# Editing a minibinder against UDP-N-acetylmuramoyl-L-alanyl-D-glutamate synthetase

The target was UDP-N-acetylmuramoyl-L-alanyl-D-glutamate synthetase from Eggerthellaceae, an enzyme that helps build the bacterial cell wall.

Target sequence, possibly a single domain of the enzyme: MKGVRCYNDSKATNVDATLKALAAFGKEKPFVLLGGDDKGTDLTELVRAANKHTLGVVCFGAAGPRFFEAFSEAEVPVFSAEHLEDAFDTALEQVKPGDIVILSPACASFDEFSCFEERGEVFKNLVVKRASERGV

Starting minibinder, 68 residues long: QPRYVNAGIDDEEELERRGRISDRLFSDFARLLVESGLSKEEKREAEDIFIRIMDELYLPAFEYVSEI

In silico complex, binder last:
């Protein structure tokens, strides 16, 4: 069994995109980072998808408080964090070897980043940095 | 470990092809959006349109980064 597998889906700037990503993992349920620049979209289906397809969620960014409130009755662990790095570290504290972490945030990135591609690059750099710290 | 994952596609070659095309299009779109001078709200709207089109035509793929 290998360590924690990490996936970048920063282009998931809306709920529908995140729903598709979560469904793609089949039986292997990821821990998901949700949040960013809030579009005010209804979150009912996202909560249902998280219950069905995730091990848990971390809600972050400007959307973090609203997402956290929407997840108040979720059937999986729900955490909050202020920014992307904090959110990733929170997920790493919860997962075990063999688990998956995905950034599939269901939000635009303009609260913290200039574009979703920058958000993705920052996330990939965090993953590489944390991998280096554990492998040493 | 597959580079790209998509619920509707089992063919690794097709997933790789779609992933590369998708990455290029998203990168180009993101660059144009940053350079555009559009308001934050207009950028949100443009992203929503583009992401929905990509989802309908190519099925989403996402990128394996690394193992920790």
């Amino acid at each position: 069994m290998k360590g924690v597998r990490c996936y970048n889906d920063s282009k998931a700037t809306n709920v529908d995109a995140t729903l598709k990503a979560l469904a793609a993992f089949g039986k292997e349920k990821p821990f998901v980072l949700l949040g960013g620049d809030d579009k005010g979209t209804d979150l009912t289906e996202l909560v249902r998808a998280a219950n069905k397809h995730t091990l848990g969620v971390v809600c972050f960014g400007a959307a973090g408080p609203r997402f956290f409130e929407a997840f108040s009755e979720a059937e999986v662990p729900v955490f909050s964090a202020e920014h992307l790095e904090d959110a990733f570290d929170t997920a790493l504290e919860q997962v075990k070897p063999g688990d998956i972490v995905i950034l599939s945030p269901a939000c635009a990135s303009f609260d913290e980043f200039s574009c979703f591609e920058e958000r993705g690059e920052v996330f990939k750099n965090l993953v590489v940095k944390r991998a280096s710290e554990r492998g040493v | 470990q597959p580079r790209y994952v998509n619920a509707g596609i089992d063919d690794e070659e097709e997933l790789e092809r779609r992933g590369r095309i998708s990455d290029r299009l998203f990168s180009d779109f993101a660059r144009l959006l940053v350079e555009s001078g559009l308001s934050k709200e207009e950028k949100r709207e443009a992203e929503d349109i583009f992401i929905r089109i990509m989802d309908e035509l190519y099925l989403p793929a996402f990128e394996y980064v690394s193992e920790i």

The site had two main parts. The target's strand from V4 to N8 paired with the binder's C-terminal strand, beside a largely hydrophobic pocket lined by the target's Y7, A21, A24, F25 and I102. Two binder helices lay across a more mixed surface, where the target presented polar K11, N14 and D37 along with aromatic F110 and F116.

All structures and changes in binding described here were computed rather than measured. Each mutant was made from, and compared with, the best design so far, called the template.

1. E47N was predicted to make the binder bind the target worse. In the template, E47 sat in the binder's second helix and rested against the target's F110 and F116. Asparagine is shorter and uncharged, so lost reach or lost charge could have mattered, but the mutant gave no reliable model of the complex to inspect. The starting design remained the template.

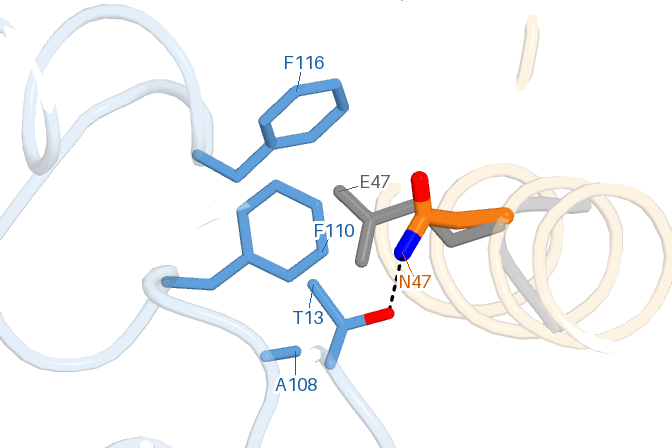
E47N near the target's T13, A108, F110 and F116, with the old side chain in gray, the new one in orange and target residues in blue. Here and below, any dashes link polar atoms that lie close in one sampled model; the text follows the consensus of the predictions, so the two can differ.

2. Predicted affinity after A30T and L33A turned out about the same. Both positions lay in the first helix, where A30 met the target's C115 and F116 and L33 only grazed its F110. The mutant could not be placed with confidence, though the result suggested that the leucine contributed little. Neither edit was kept.

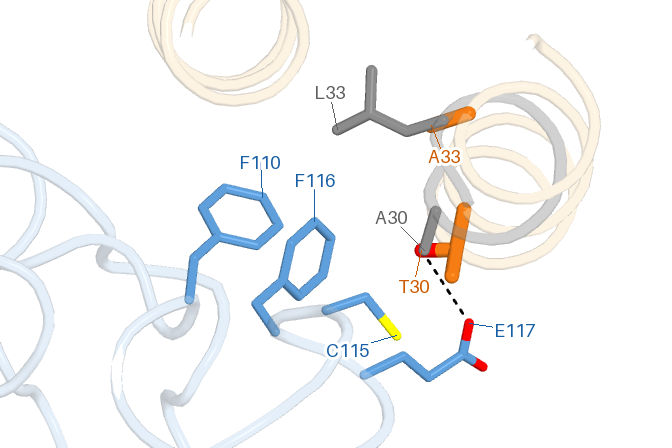
A30T and L33A beside the target's F110, C115, F116 and E117.

3. The I68W mutant was expected to bind about as well as the template. I68 ended the binder's strand, pairing its backbone with the target's V4 and settling its side chain among target residues including F88, L92, V127 and A131. Where the tryptophan would sit was uncertain, but extra hydrophobic bulk brought no apparent benefit, and isoleucine stayed.

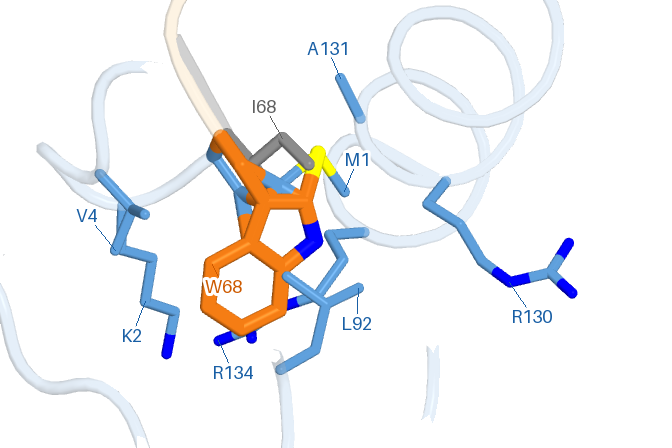
I68W among the target's V4, L92, R130, A131 and R134.

4. E47L with S66L was a predicted regression from the template. E47 had leaned on the target's F110 and F116, while S66, in the binder's strand, formed a backbone hydrogen bond with the target's C6. Leucine might seem a natural neighbor for aromatic rings, but there was no dependable structure to show its fit, and the two edits could not be judged separately. Both were dropped.

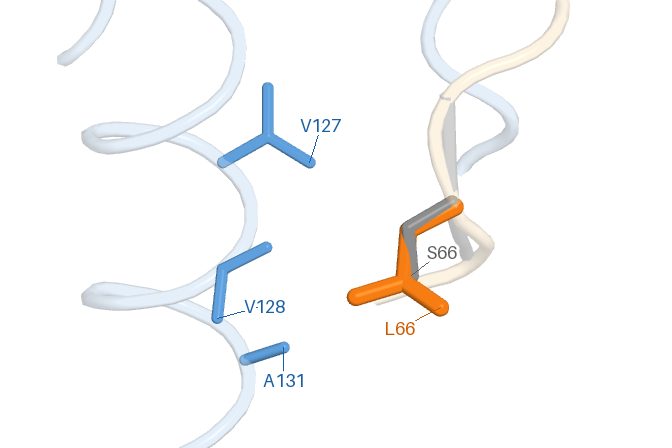
S66L with the target's V127, V128 and A131.

5. With L33R and E47K engineered in, the binder was modelled as a looser partner. These edits put positive charge on both helices, at positions that had touched the target's F110, and removed a negative charge in the process. That shift may have suited the surface poorly, although the mutant's binding geometry was unresolved. The template did not change.

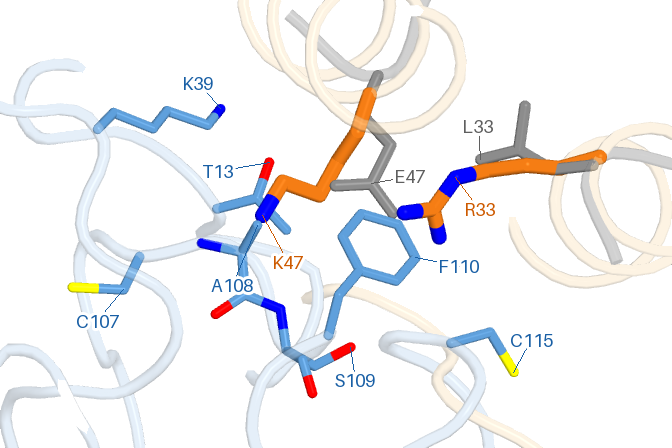
E47K and L33R laid onto the earlier design's pose, near the target's T13, K39, F110 and C115.

6. I51N made the binder bind better in the prediction. On the second helix, I51 had simply rested against the target's K11. Asparagine instead formed hydrogen bonds to the backbone of K11 and to the target's T13, suggesting that this loop preferred a polar partner to a greasy one. The gain came despite the loss of a salt bridge between the binder's R52 and the target's D16. This mutant became the template.

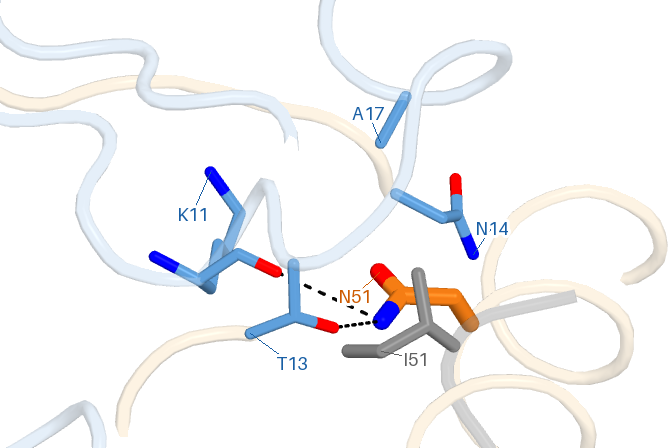
I51N beside the target's K11, T13, N14 and A17.

7. Computed affinity following A7P and R44Y turned out far higher. In the binder's N-terminal loop, proline kept alanine's contact with the target's A24 and may have stiffened the chain. On the second helix, R44 had formed a salt bridge with the target's D37, bonded to the backbone of its D38 and touched its K39 and F110. Tyrosine hydrogen-bonded to D37 and lay against the target's D37, K39, A108 and F110, a plausible match of ring and hydroxyl to a partly polar patch. The binder's K40 also regained its salt bridge to D37. Neither edit could be credited alone, and both were carried forward.

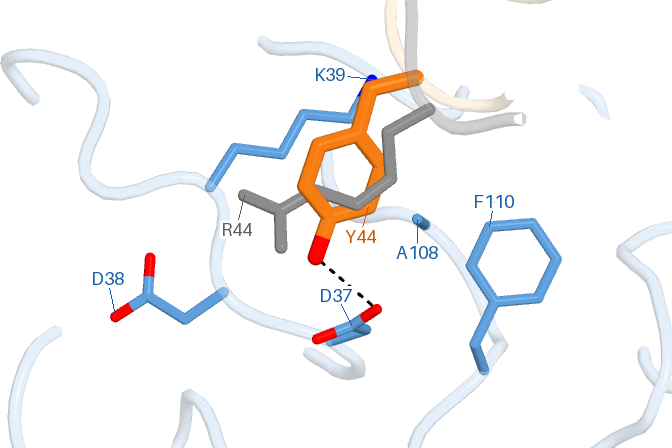
R44Y with the target's D37, D38, K39, A108 and F110.

8. The mutant carrying E47D and S66E was expected to bind far less avidly than the template. By now the binder's E47 lay against the target's T13 and F110. Aspartate, with the same charge but one carbon fewer, reached only T13. In the strand, E66 preserved the backbone bond to the target's C6 and added contact with its V127. The contacts therefore pointed toward the shortening at position 47, without isolating it. Neither edit was retained.

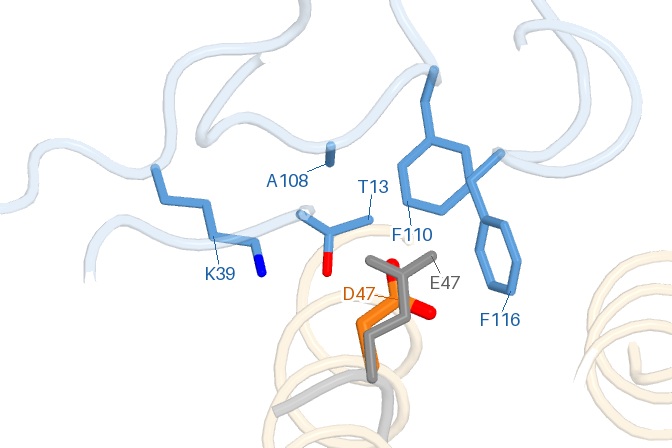
E47D near the target's T13, K39, A108, F110 and F116.

9. A61H with Y64T was computed to be a step back from the template. Binder loop position 61 kept its backbone hydrogen bond to the target's K11. In the strand, Y64 had covered the target's R5 and Y7, whereas the smaller threonine touched only Y7. The binder's E67 picked up contact with R5 but lost its hydrogen bond to the target's G3, and the binder's Q1 lost its bond to Y7. Thinner coverage of the target's strand may have contributed, and the pair was discarded.

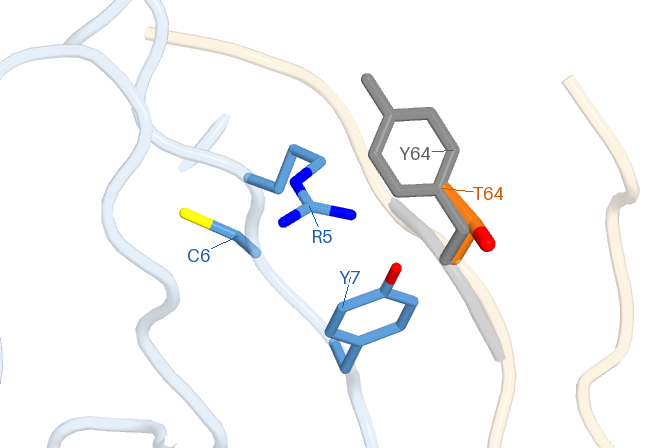
Y64T alongside the target's R5, C6 and Y7.

10. Built into the template, E47I and D55E gave a far looser predicted partner. Both lay on the second helix, where E47 had met the target's T13 and F110 and D55 had formed a salt bridge with its K20. One edit replaced an acid with a branched hydrocarbon, and the other lengthened an acid. No trustworthy complex emerged to tell their effects apart, and the template stood.

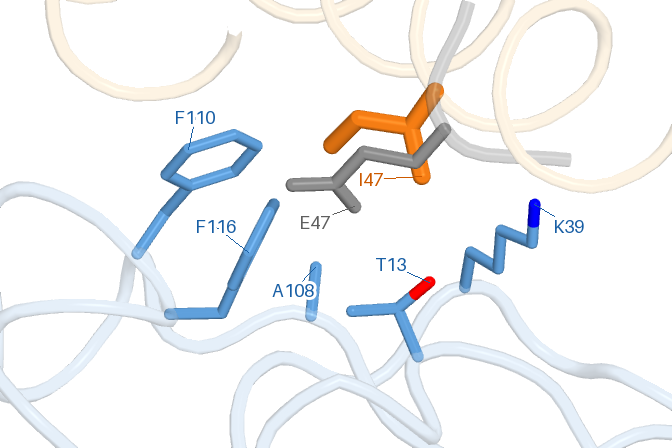
E47I with the target's T13, K39, A108, F110 and F116.

11. E47R on its own was predicted to make binding far worse. The glutamate that had fitted against the target's T13 and F110 gave way to a longer, positively charged side chain. Crowding or repulsion from the target's nearby K39 would be reasonable explanations, but the binder's placement was too uncertain to confirm either. Glutamate stayed.

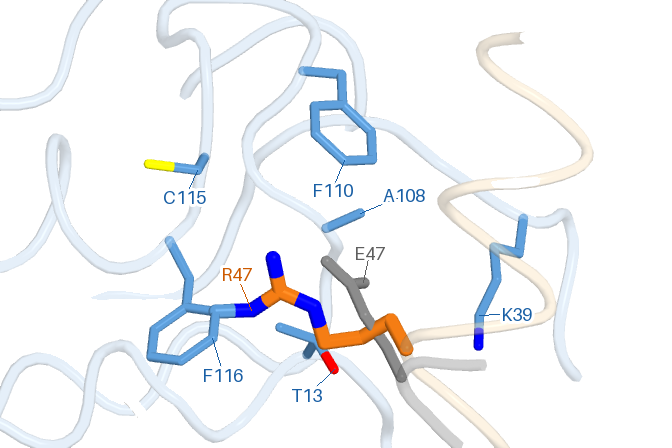
E47R near the target's T13, K39, F110, C115 and F116.

12. Modelled affinity after Q1E and S66E was essentially unchanged. At the binder's N-terminus, E1 kept the hydrogen bond to the target's Y7 and gained a salt bridge with its R5, while E66 again touched the target's V127. The added contacts brought no clear advantage, perhaps because charged groups near the surface are already well served by water. Tolerance of S66E here also strengthened the case against E47D in mutant 8. The edits were not adopted.

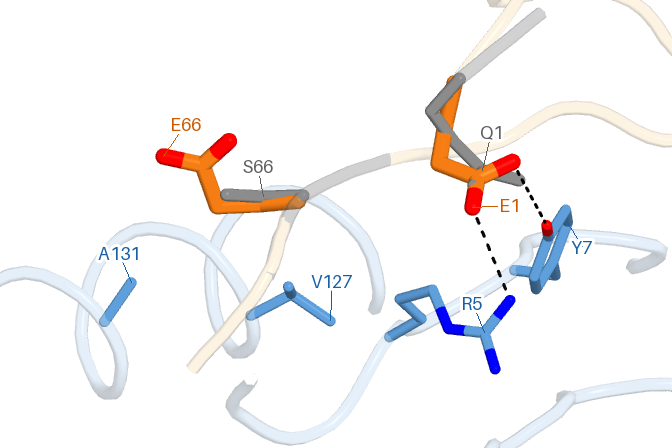
S66E and Q1E with the target's R5, Y7, V127 and A131.

13. The mutant with Y44E and D55E was predicted to bind far less avidly than the template. The binder's E44 still touched the target's K39, A108 and F110, but tyrosine's hydrogen bond to the target's D37 was replaced by a close approach of two negative charges. E55 maintained the salt bridge with the target's K20. Repulsion at position 44 was thus the likelier cause, though neither edit was tested alone. Both were left behind.

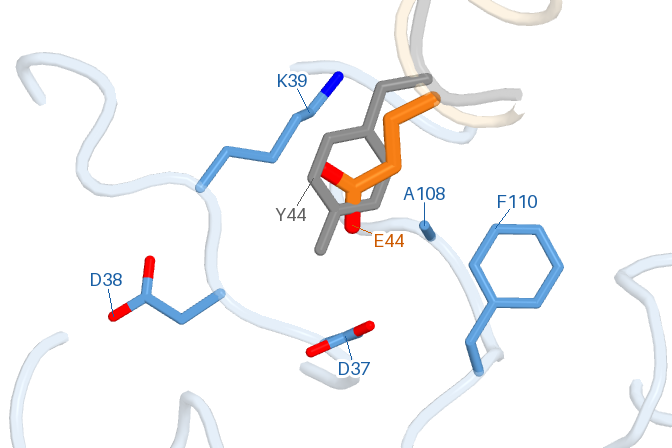
Y44E beside the target's D37, D38, K39, A108 and F110.

14. D23I with E63F amounted to a regression in predicted binding. Binder position 23 had no consistent contact with the target before or after. In the strand, F63 kept the backbone pairing with the target's N8 but could not replace glutamate's salt bridge to its K124. On the first helix, S27 also lost its hydrogen bond to the target's E117, and A30 its contact with the target's F116. New contacts with the target's K11 apparently did not compensate, and the template was retained.

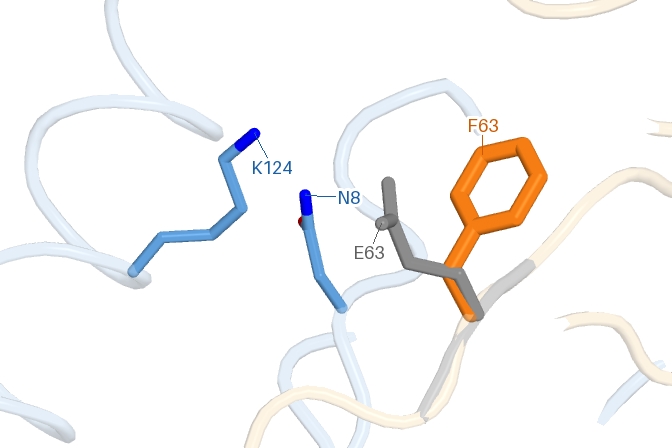
E63F with the target's N8 and K124.

15. With E47R and S66N introduced, the target was expected to find the binder a far looser partner. E47 had contacted the target's T13 and F110, and S66 had paired with its C6 through the backbone. The new contacts could not be established, but E47R alone had caused a large predicted loss in mutant 11 and was probably enough to explain this one. Neither edit went forward.

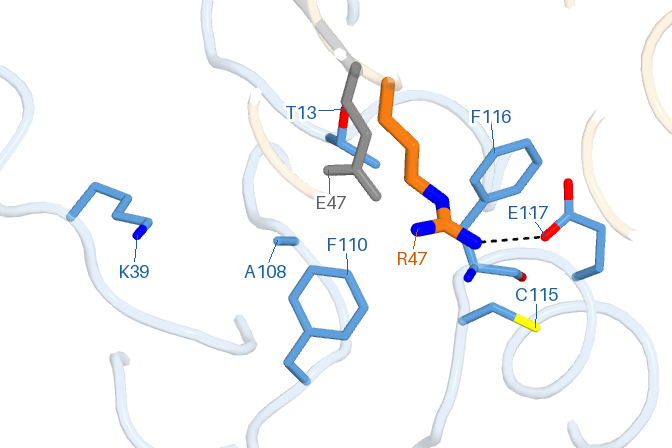
E47R among the target's T13, K39, F110, F116 and E117.

16. D55S and P60L together were predicted to make the binder bind better. Serine stayed against the target's K20 but gave up aspartate's salt bridge to it. In the loop leading to the binder's strand, P60 had made no lasting target contact, whereas leucine reached the target's A17. That hydrophobic contact, or a loop freed from proline's constraint, may have outweighed the lost charge pair, although the serine could also have helped. Both edits entered the template.

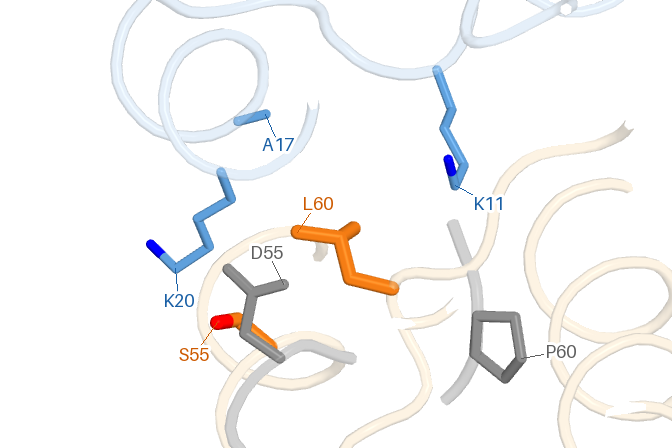
D55S and P60L near the target's K11, A17 and K20.

17. Predicted affinity following P7I came out lower. The loop proline had touched the target's A24, and isoleucine touched both A24 and the target's K20, so the contacts did not explain the decline. One possibility was that proline's rigidity held the binder's loop in a useful shape. Proline was kept.

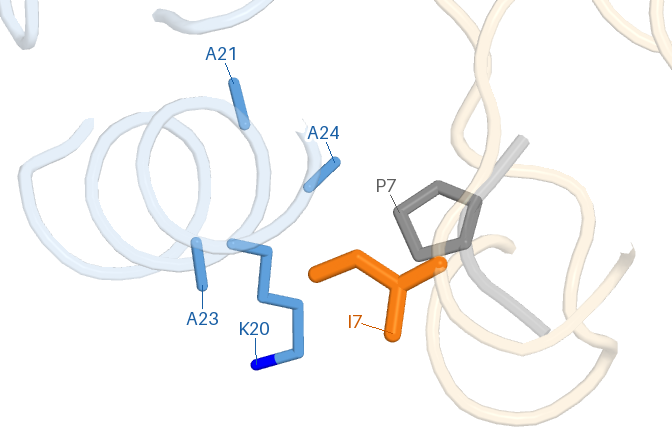
P7I beside the target's K20, A21, A23 and A24.

18. The mutant combining Q1M and F62N was expected to bind far less avidly than the template. Just before the binder's strand, F62 had filled the pocket formed by the target's Y7, D9, A21, A24, F25 and I102. Asparagine gained a hydrogen bond to the backbone of A21 but lost touch with Y7 and A24. The binder's M1 still bonded to Y7, through backbone, while its V5 lost contact with that residue. A small polar group in a mostly hydrophobic pocket was the most plausible problem, though Q1M could not be cleared. Both edits were rejected.

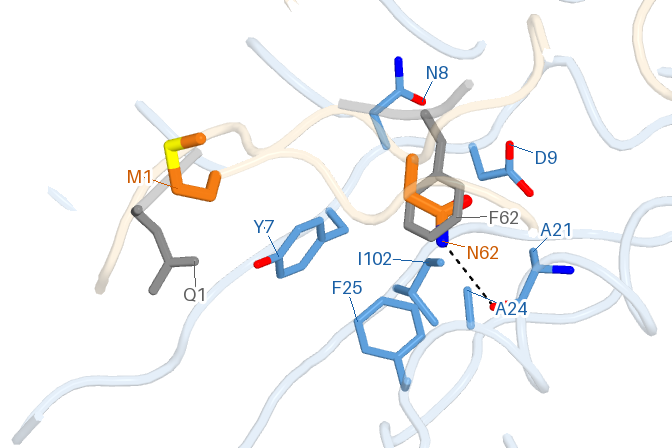
F62N and Q1M with the target's Y7, D9, A21, A24, F25 and I102.

The best design overall was mutant 16, which carried A7P, R44Y, I51N, D55S and P60L. It was predicted to bind far better than the starting design, and its interface was modelled with confidence.

Final sequence: QPRYVNPGIDDEEELERRGRISDRLFSDFARLLVESGLSKEEKYEAEDIFNRIMSELYLLAFEYVSEI

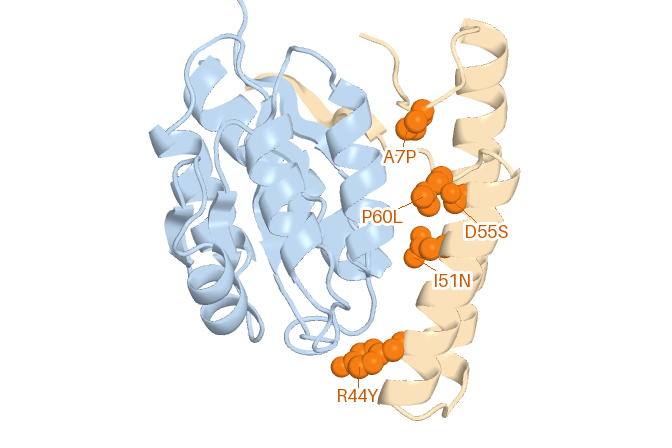
The whole final complex, with the target in pale blue, the binder in pale orange and the side chains that differ from the start as orange spheres.

Along the target's strand, the predictions favored a binder that paired backbone to backbone through positions 63, 65, 66 and 68, with hydrophobic V65 and I68 tucked against the target and aromatic F62 in the adjoining pocket. They also appeared to favor an acid at binder position 63, facing the target's K124, and a large aromatic at 64, although the evidence for positions 62 to 64 came from paired edits.

On the second helix, the predictions favored asparagine at 51, bonding to the target's K11 and T13, and glutamate at 47, which in the final model touched the target's T13 and F110 and formed a salt bridge with its K39. Both length and charge seemed to matter there, since every mutant that replaced E47 fared worse. Tyrosine at 44 with proline at 7, and serine at 55 with leucine at 60, were favored as pairs, and proline also beat isoleucine at 7 in a direct comparison.

The predictions argued against replacing the binder's E47, placing an acid at position 44 next to the target's D37, or trading the rings at 62 and 64 for small polar side chains. Extra bulk at 68 and added acids at 1 and 66 brought no predicted gain.